# Antibody mutations at the interface with ThiS

The target was the thiamine biosynthesis protein ThiS from a Euryarchaeota archaeon.

Target sequence: MQVTLLSNGDEISVELDNGSTVRQVLDLAKIHPSTVIVSYEDTVLPHSTILNGDIKLDITIVSSGG

Starting antibody Fv, with heavy (HC) and light (LC) chains each numbered sequentially: VH: EVQLVQSGAEVKKPGSSVKVSCKASGGSFRGSIFSWVRQAPGQGLEWMGVIIVVLDKTNYAQKFQGRVTITADESTSTAYMELSSLRSEDTAVYYCARADVSDIVFFSWGQGTLVTVSS VL: NFMLTQPHSVSESPGKTVTISCTRSSGSIRDSSVQWYQQRPGSAPTTVIYENSKRPSGVPDRFSGSIDSSSNSASLTISGLKTEDEADYYCQSLDFKNLQYVFGGGTKLTVL

In silico complex, binder last:
Amino acid sequence: MQVTLLSNGDEISVELDNGSTVRQVLDLAKIHPSTVIVSYEDTVLPHSTILNGDIKLDITIVSSGG
Amino acid sequence: EVQLVQSGAEVKKPGSSVKVSCKASGGSFRGSIFSWVRQAPGQGLEWMGVIIVVLDKTNYAQKFQGRVTITADESTSTAYMELSSLRSEDTAVYYCARADVSDIVFFSWGQGTLVTVSS
Amino acid sequence: NFMLTQPHSVSESPGKTVTISCTRSSGSIRDSSVQWYQQRPGSAPTTVIYENSKRPSGVPDRFSGSIDSSSNSASLTISGLKTEDEADYYCQSLDFKNLQYVFGGGTKLTVL
């Protein structure tokens, strides 16, 4: 499956096996899991969420102290 | 490593409101997800609602929709829960719980705040 | 939009093994991760299992978690029971489509 991560107009696409988790997507994209929230169409997805099929995910970068 | 310290016990009259604070130390406050969970005497845990701080996104259990407001103040690293139109059945210990944005799993719990609603 | 159902109480002797079930009412138990919390009398809850089977640092390996798709349930297993294990245990999962944290009703473990 192809998973696309969207952040402020930027895209990163990764290829994974069906049944891979959001965390595995972040690992392949070289994004530290503790730095982002992942959403699908305004639904927050836990990093343990299993994905089955091509999907576009929104990421929100978390920064210390605002 | 994250510590959560809640405000002290309160005694309230029916029809009033209560606002409980939960001050966080350690970790990233913006990287926090806070839930409020209450426990009536002799009862189980009852989830009330959540705030995702970086998104300023809240959601509430249907039972509390319209009576509960959850907020967060980044400048003081404090989350709040306000429950209005109090009834005697709202007598409970109110817990805040914190999750990291990576997993939304509650690894830190506050000590609890007893709210007693009596006439 | 799902519920998690636990037995109201279980009891077992020190040194023995107990299993606490957590059955999901609709959708698959595999759709979201299951957490387990321990609450000793007079204390705040603490996490003993997360992501179905993982233990936080400091939780003994006699605590284990699993899921079973055929029964649509999760289980917390405590082996080598000690008297300090006497507590209430709650399973929890996230309905992430509705951003709702779902708790089971709790199970009182008595160690006799």
């Amino acid at each position: 499956m192809q998973v696309t991560l969207l952040s402020n107009g930027d895209e990163i696409s990764v290829e994974l096996d069906n049944g891979s988790t959001v965390r595995q997507v972040l690992d392949l994209a070289k994004i530290h899991p503790s730095t982002v929230i992942v959403s699908y169409e305004d639904t927050v997805l836990p990093h343990s969420t299993i994905l089955n099929g091509d999907i576009k995910l929104d990421i929100t970068i978390v920064s210390s102290g605002g | 490593e994250v510590q959560l310290v809640q405000s002290g016990a309160e005694v309230k009259k029916p029809g009033s409101s209560v606002k409980v604070s939960c001050k966080a130390s350690g970790g990233s406050f913006r990287g926090s997800i806070f839930s409020w969970v209450r426990q009536a005497p002799g009862q189980g845990l009852e989830w009330m609602g959540v705030i995702i701080v970086v998104l300023d996104k809240t959601n509430y259990a249907q039972k509390f929709q319209g009576r509960v407001t959850i907020t967060a103040d980044e400048s003081t690293s404090t989350a709040y829960m306000e429950l209005s139109s109090l009834r005697s059945e709202d007598t409970a210990v109110y817990y805040c719980a914190r999750a990291d944005v990576s997993d939304i799993v509650f690894f830190s719990w506050g000590q609890g705040t007893l709210v007693t609603v009596s006439s | 939009n799902f519920m998690l159902t636990q037995p109201h109480s279980v009891s077992e002797s020190p040194g023995k093994t107990v299993t606490i079930s957590c059955t999901r009412s609709s959708g698959s138990i595999r759709d979201s991760s299951v957490q387990w919390y321990q609450q000793r009398p007079g204390s705040a809850p603490t996490t003993v299992i997360y992501e179905n089977s993982k233990r936080p640092s400091g939780v003994p390996d006699r605590f284990s978690g699993s899921i079973d798709s055929s029964s649509n349930s999760a289980s917390l297993t405590i082996s080598g029971l000690k008297t300090e294990d006497e507590a209430d245990y709650y399973c929890q999962s996230l309905d992430f489509k509705n951003l709702q944290y779902v708790f089971g009703g709790g199970t009182k473990l008595t160690v006799l």

All structures and binding outcomes here were computed rather than measured.

## Trial 1: HC G31→R

Consider HC G31→R, in CDR-H1: predicted affinity fell far below that of the starting design, the first incumbent. Glycine had only grazed target V62. The arginine variant could not be placed reliably on the target, so no contacts explained the loss.

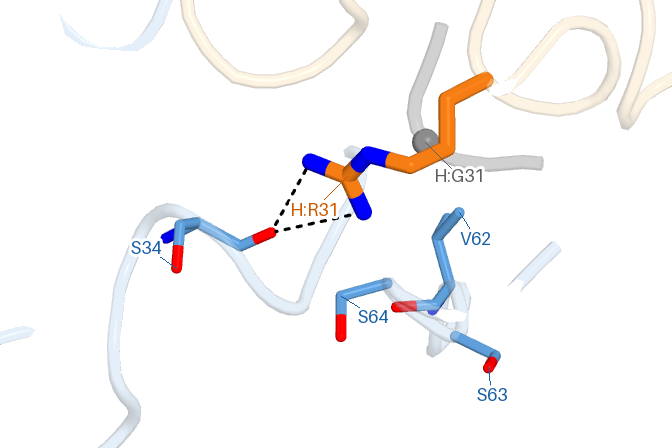
HC G31→R near target S34 and V62–S64, with the old side chain gray, the new one orange and target residues blue. Throughout, dashed lines are the polar contacts of just the one model drawn; a bond that most other predictions lack is treated as absent in the text.

## Trial 2: HC G31→F

The binder bearing HC G31→F was predicted to engage the target far less tightly than the incumbent. With an aromatic ring replacing the glycine beside target V62, no dependable binding geometry emerged, leaving the cause open.

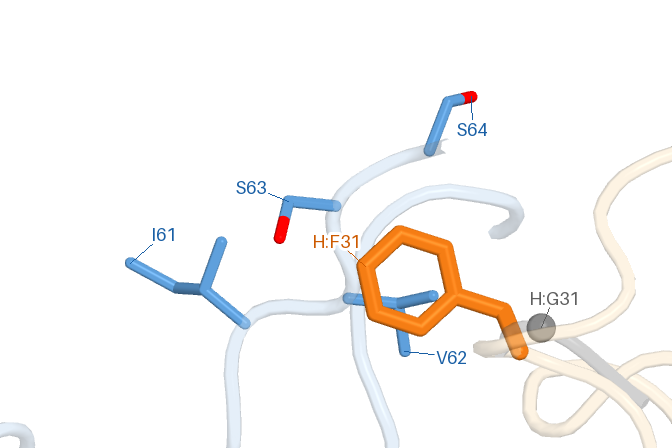
HC G31→F, overlaid on the earlier design's pose, near target I61–S64.

## Trial 3: HC K57→N

With HC K57→N, in CDR-H2, the modelled interaction suffered greatly. Lysine had hydrogen-bonded to the backbone of target D42. The shorter asparagine may have lacked the reach, but the variant's placement was too uncertain to tell.

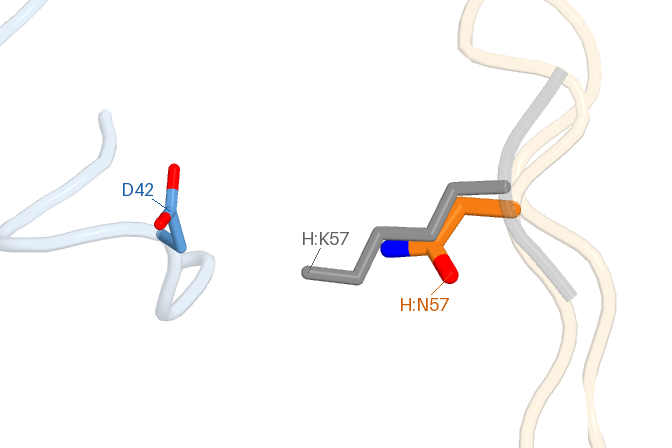
HC K57→N near target D42.

## Trial 4: HC G31→H/LC E51→W

HC G31→H/LC E51→W left the predicted hold on the target far looser, with no trustworthy model of the complex. Histidine added bulk near target V62, while tryptophan removed the CDR-L2 carboxylate that had formed a salt bridge with target R23. Either mutation could have been responsible.

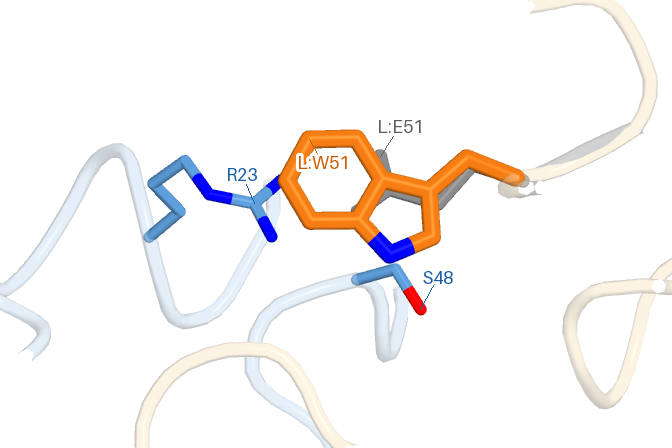
LC E51→W, overlaid on the earlier design's pose, near target R23 and S48.

## Trial 5: LC S33→H

For LC S33→H, in CDR-L1, computed affinity was greatly diminished. Serine had brushed target S48. The larger ring may have been hard to accommodate, although no reliable structure showed this.

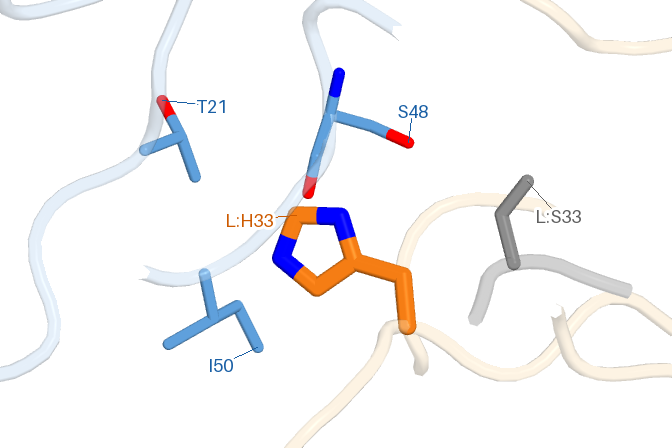
LC S33→H near target T21, S48 and I50.

## Trial 6: HC I104→F

Consider HC I104→F, in CDR-H3: predicted affinity rose, and this variant became the incumbent. Isoleucine had rested against target P46, whereas phenylalanine reached both V44 and P46. Covering more of this nonpolar loop surface probably outweighed the accompanying loss of the hydrogen bond between HC K57 and target D42.

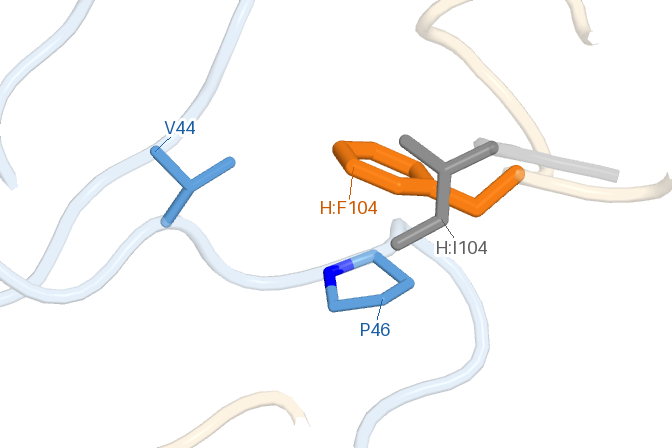
HC I104→F near target V44 and P46.

## Trial 7: HC S102→T/F104→W

The binder bearing HC S102→T/F104→W, both in CDR-H3, was expected to bind less tightly than the incumbent. Like serine, threonine touched target P33 and made a backbone hydrogen bond with H47, and it added packing against target S34 and H47. Tryptophan met target V44 and P46, as phenylalanine had. These contacts did not explain the decline.

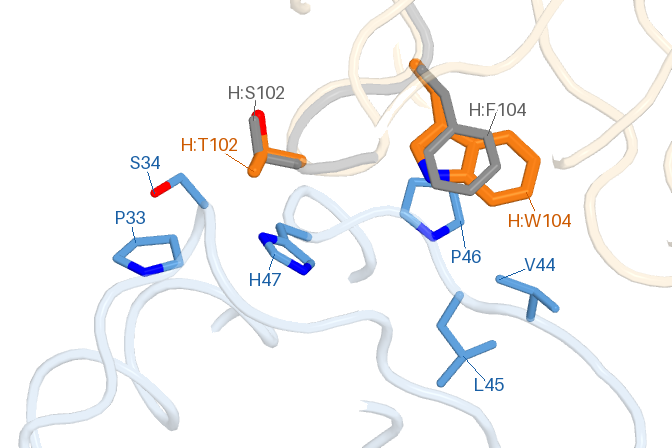
HC S102→T/F104→W near target P33, S34 and V44–H47.

## Trial 8: LC E51→Q

With LC E51→Q, the predicted interaction suffered. Glutamate had paired with target R23 and leaned on S48, while neutral glutamine merely skimmed S48. Losing the salt bridge apparently cost more than was recovered when LC K54 ceased to sit near the like-charged target R23 and HC S102 gained contact with target H47.

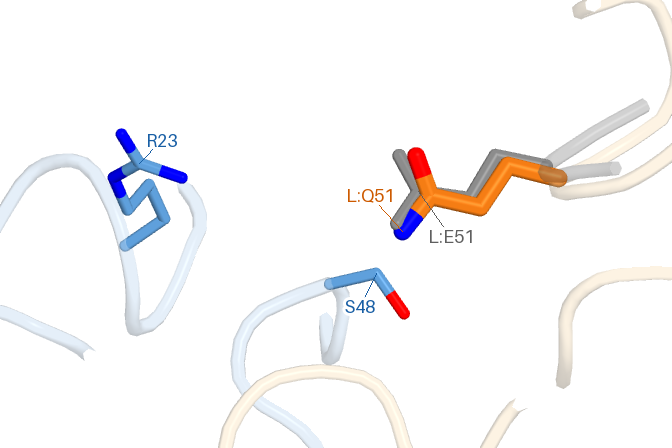
LC E51→Q near target R23 and S48.

## Trial 9: HC I52→M/F104→W

HC I52→M/F104→W left the modelled hold about as it was, and the incumbent stayed. In CDR-H2, methionine took over isoleucine's contact with target V44, while tryptophan kept those with target V44 and P46. This hinted that threonine had been the liability in trial 7, though methionine could have masked a cost of tryptophan here.

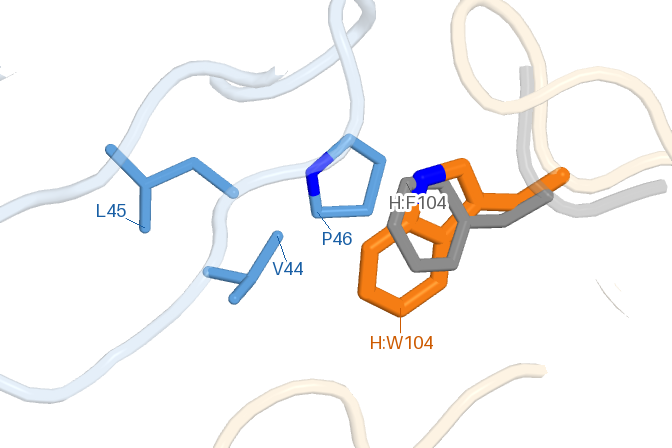
HC F104→W near target V44–P46.

## Trial 10: HC G31→R

For HC G31→R, now alongside HC F104, predicted affinity was greatly improved, and the mutation was carried forward. Where glycine had scarcely reached target V62, arginine hydrogen-bonded to the backbone of target P33, S34, V36 and V62 and lay against S34 and S64. Its guanidinium group suits the carbonyl oxygens left exposed where a helix ends.

Elsewhere, HC S28 met target S64 and HC K57 regained its bond to target D42, while HC V54 lost target I37 and HC S102 lost target P33. Only HC F104 distinguished this variant from that of trial 1, so the ring may have steadied a binding geometry that arginine could exploit.

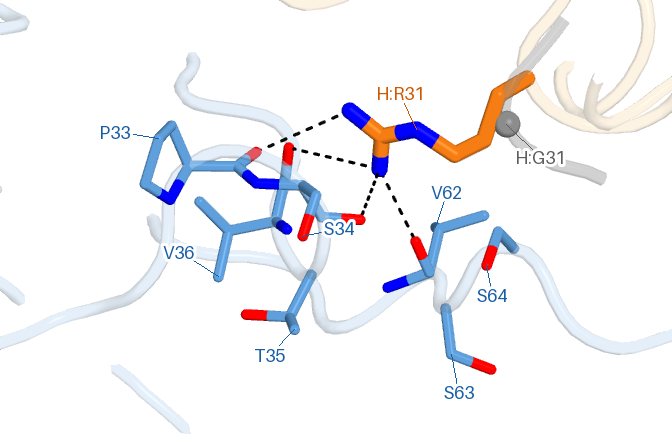
HC G31→R near target P33–V36 and V62–S64.

## Trial 11: HC V54→I/F106→L

With HC V54→I/F106→L, the computed interaction suffered. HC position 54, in CDR-H2, touched target V62 before and after, and HC position 106, in CDR-H3, had no lasting target contact either way. However, HC R31 lost its bonds to target P33 and V62, and HC S28 left target S64. That disturbance was a plausible cause, though neither mutation was isolated.

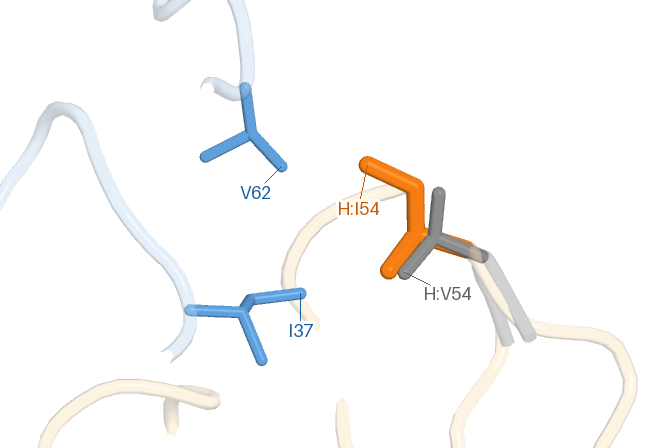
HC V54→I near target I37 and V62.

## Trial 12: HC D103→I/F104→V

HC D103→I/F104→V, in CDR-H3, left the predicted hold far looser and the binding geometry unresolved. The aspartate, originally salt-bridged to target R23, by now only grazed target P46, while phenylalanine covered target V44 and P46. Valine was probably too small for that patch, but replacing the aspartate may also have mattered.

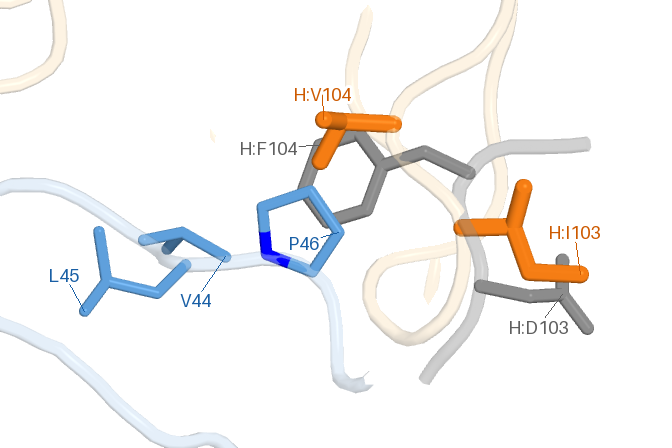
HC D103→I/F104→V near target V44–P46.

## Trial 13: HC V101→I

For HC V101→I, in CDR-H3, expected affinity was sharply diminished. Isoleucine kept valine's contact with target I37 and added V62. As in trial 11, HC R31 lost its bonds to target P33 and V62, and HC S28 lost target S64. A single extra carbon seemed enough to crowd the arginine's site.

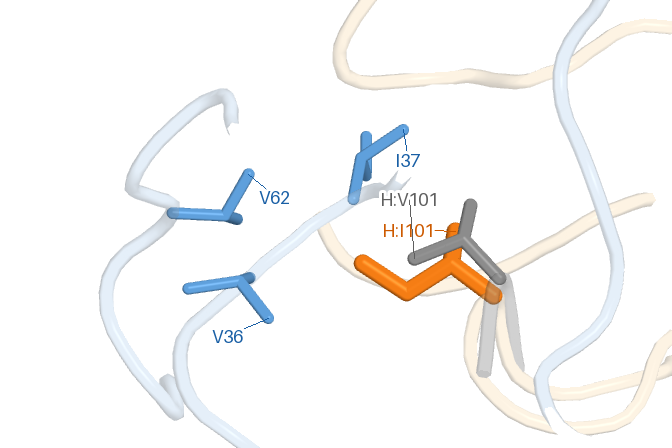
HC V101→I near target V36, I37 and V62.

## Trial 14: HC F106→L/LC F96→I

Consider HC F106→L/LC F96→I: predicted affinity rose, and both mutations joined the incumbent. HC position 106 still made no persistent target contact. In CDR-L3, phenylalanine had touched target L45, P46 and T49, whereas isoleucine kept only P46, and LC R30 newly met target I50. The smaller side chains may have let the loops settle better, but neither could be credited alone.

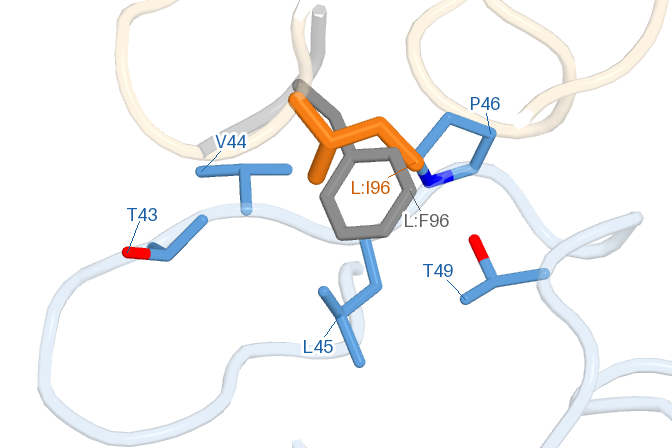
LC F96→I near target T43–P46 and T49.

## Trial 15: HC S102→T/LC S33→H

The binder bearing HC S102→T/LC S33→H was predicted to bind far less tightly than the incumbent. Threonine preserved serine's packing and backbone bond with target H47, and histidine turned a faint touch on target S48 into packing and a hydrogen bond. HC L55 also gained target I37. Yet HC R31 lost its bonds to target P33 and V62, and HC K57 its bond to target D42, which likely outweighed those gains.

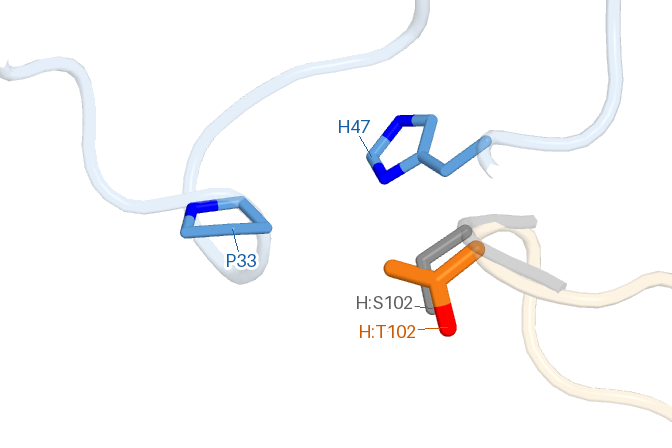
HC S102→T near target P33 and H47.

## Trial 16: LC R30→Y

With LC R30→Y, in CDR-L1, the modelled interaction was essentially unaffected, and the incumbent stayed. Arginine had lain against target I50, which tyrosine hardly reached, suggesting that this contact contributed little.

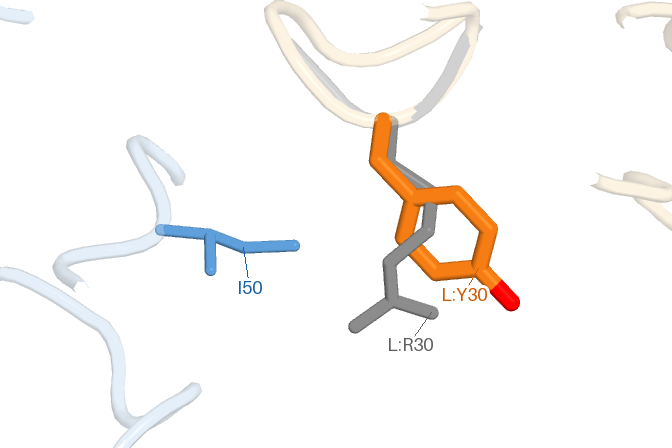
LC R30→Y near target I50.

## What the predictions favored

The best design came from trial 14. It carried HC G31→R/I104→F/F106→L and LC F96→I, with a confidently modelled interface and predicted binding far stronger than at the start.

Final sequence: VH: EVQLVQSGAEVKKPGSSVKVSCKASGGSFRRSIFSWVRQAPGQGLEWMGVIIVVLDKTNYAQKFQGRVTITADESTSTAYMELSSLRSEDTAVYYCARADVSDFVLFSWGQGTLVTVSS VL: NFMLTQPHSVSESPGKTVTISCTRSSGSIRDSSVQWYQQRPGSAPTTVIYENSKRPSGVPDRFSGSIDSSSNSASLTISGLKTEDEADYYCQSLDIKNLQYVFGGGTKLTVL

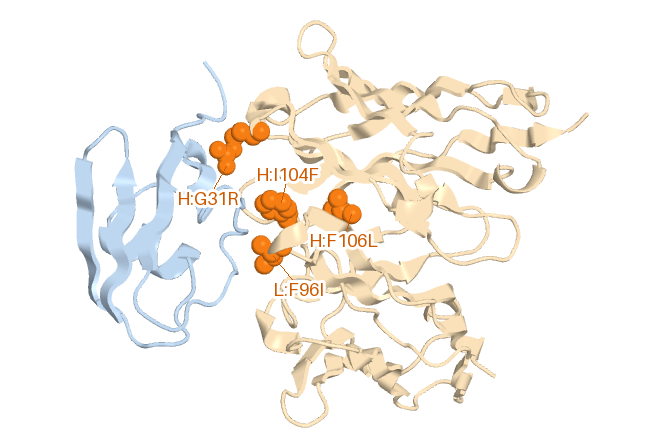
The final complex, with the target pale blue, the binder pale orange and side chains that differ from the start as orange spheres.

The predictions favored an aromatic ring at HC 104, over target V44 and P46, together with arginine at HC 31, bonding to the backbone of target P33, S34, V36 and V62. Around these, they preferred glutamate at LC 51 opposite target R23, lysine at HC 57 reaching target D42, and a nonpolar side chain at HC 52 against target V44. As a pair, aliphatic residues at HC 106 and LC 96 outperformed phenylalanines.

They disfavored removing the charge at LC 51, enlarging HC V101 or LC S33, and enlarging HC 31 without the ring at HC 104. Larger residues at HC 54 and HC 102 also fared poorly, though only tested alongside other mutations. Added contacts did not pay in the models when they came at the expense of the hydrogen bonds from HC R31.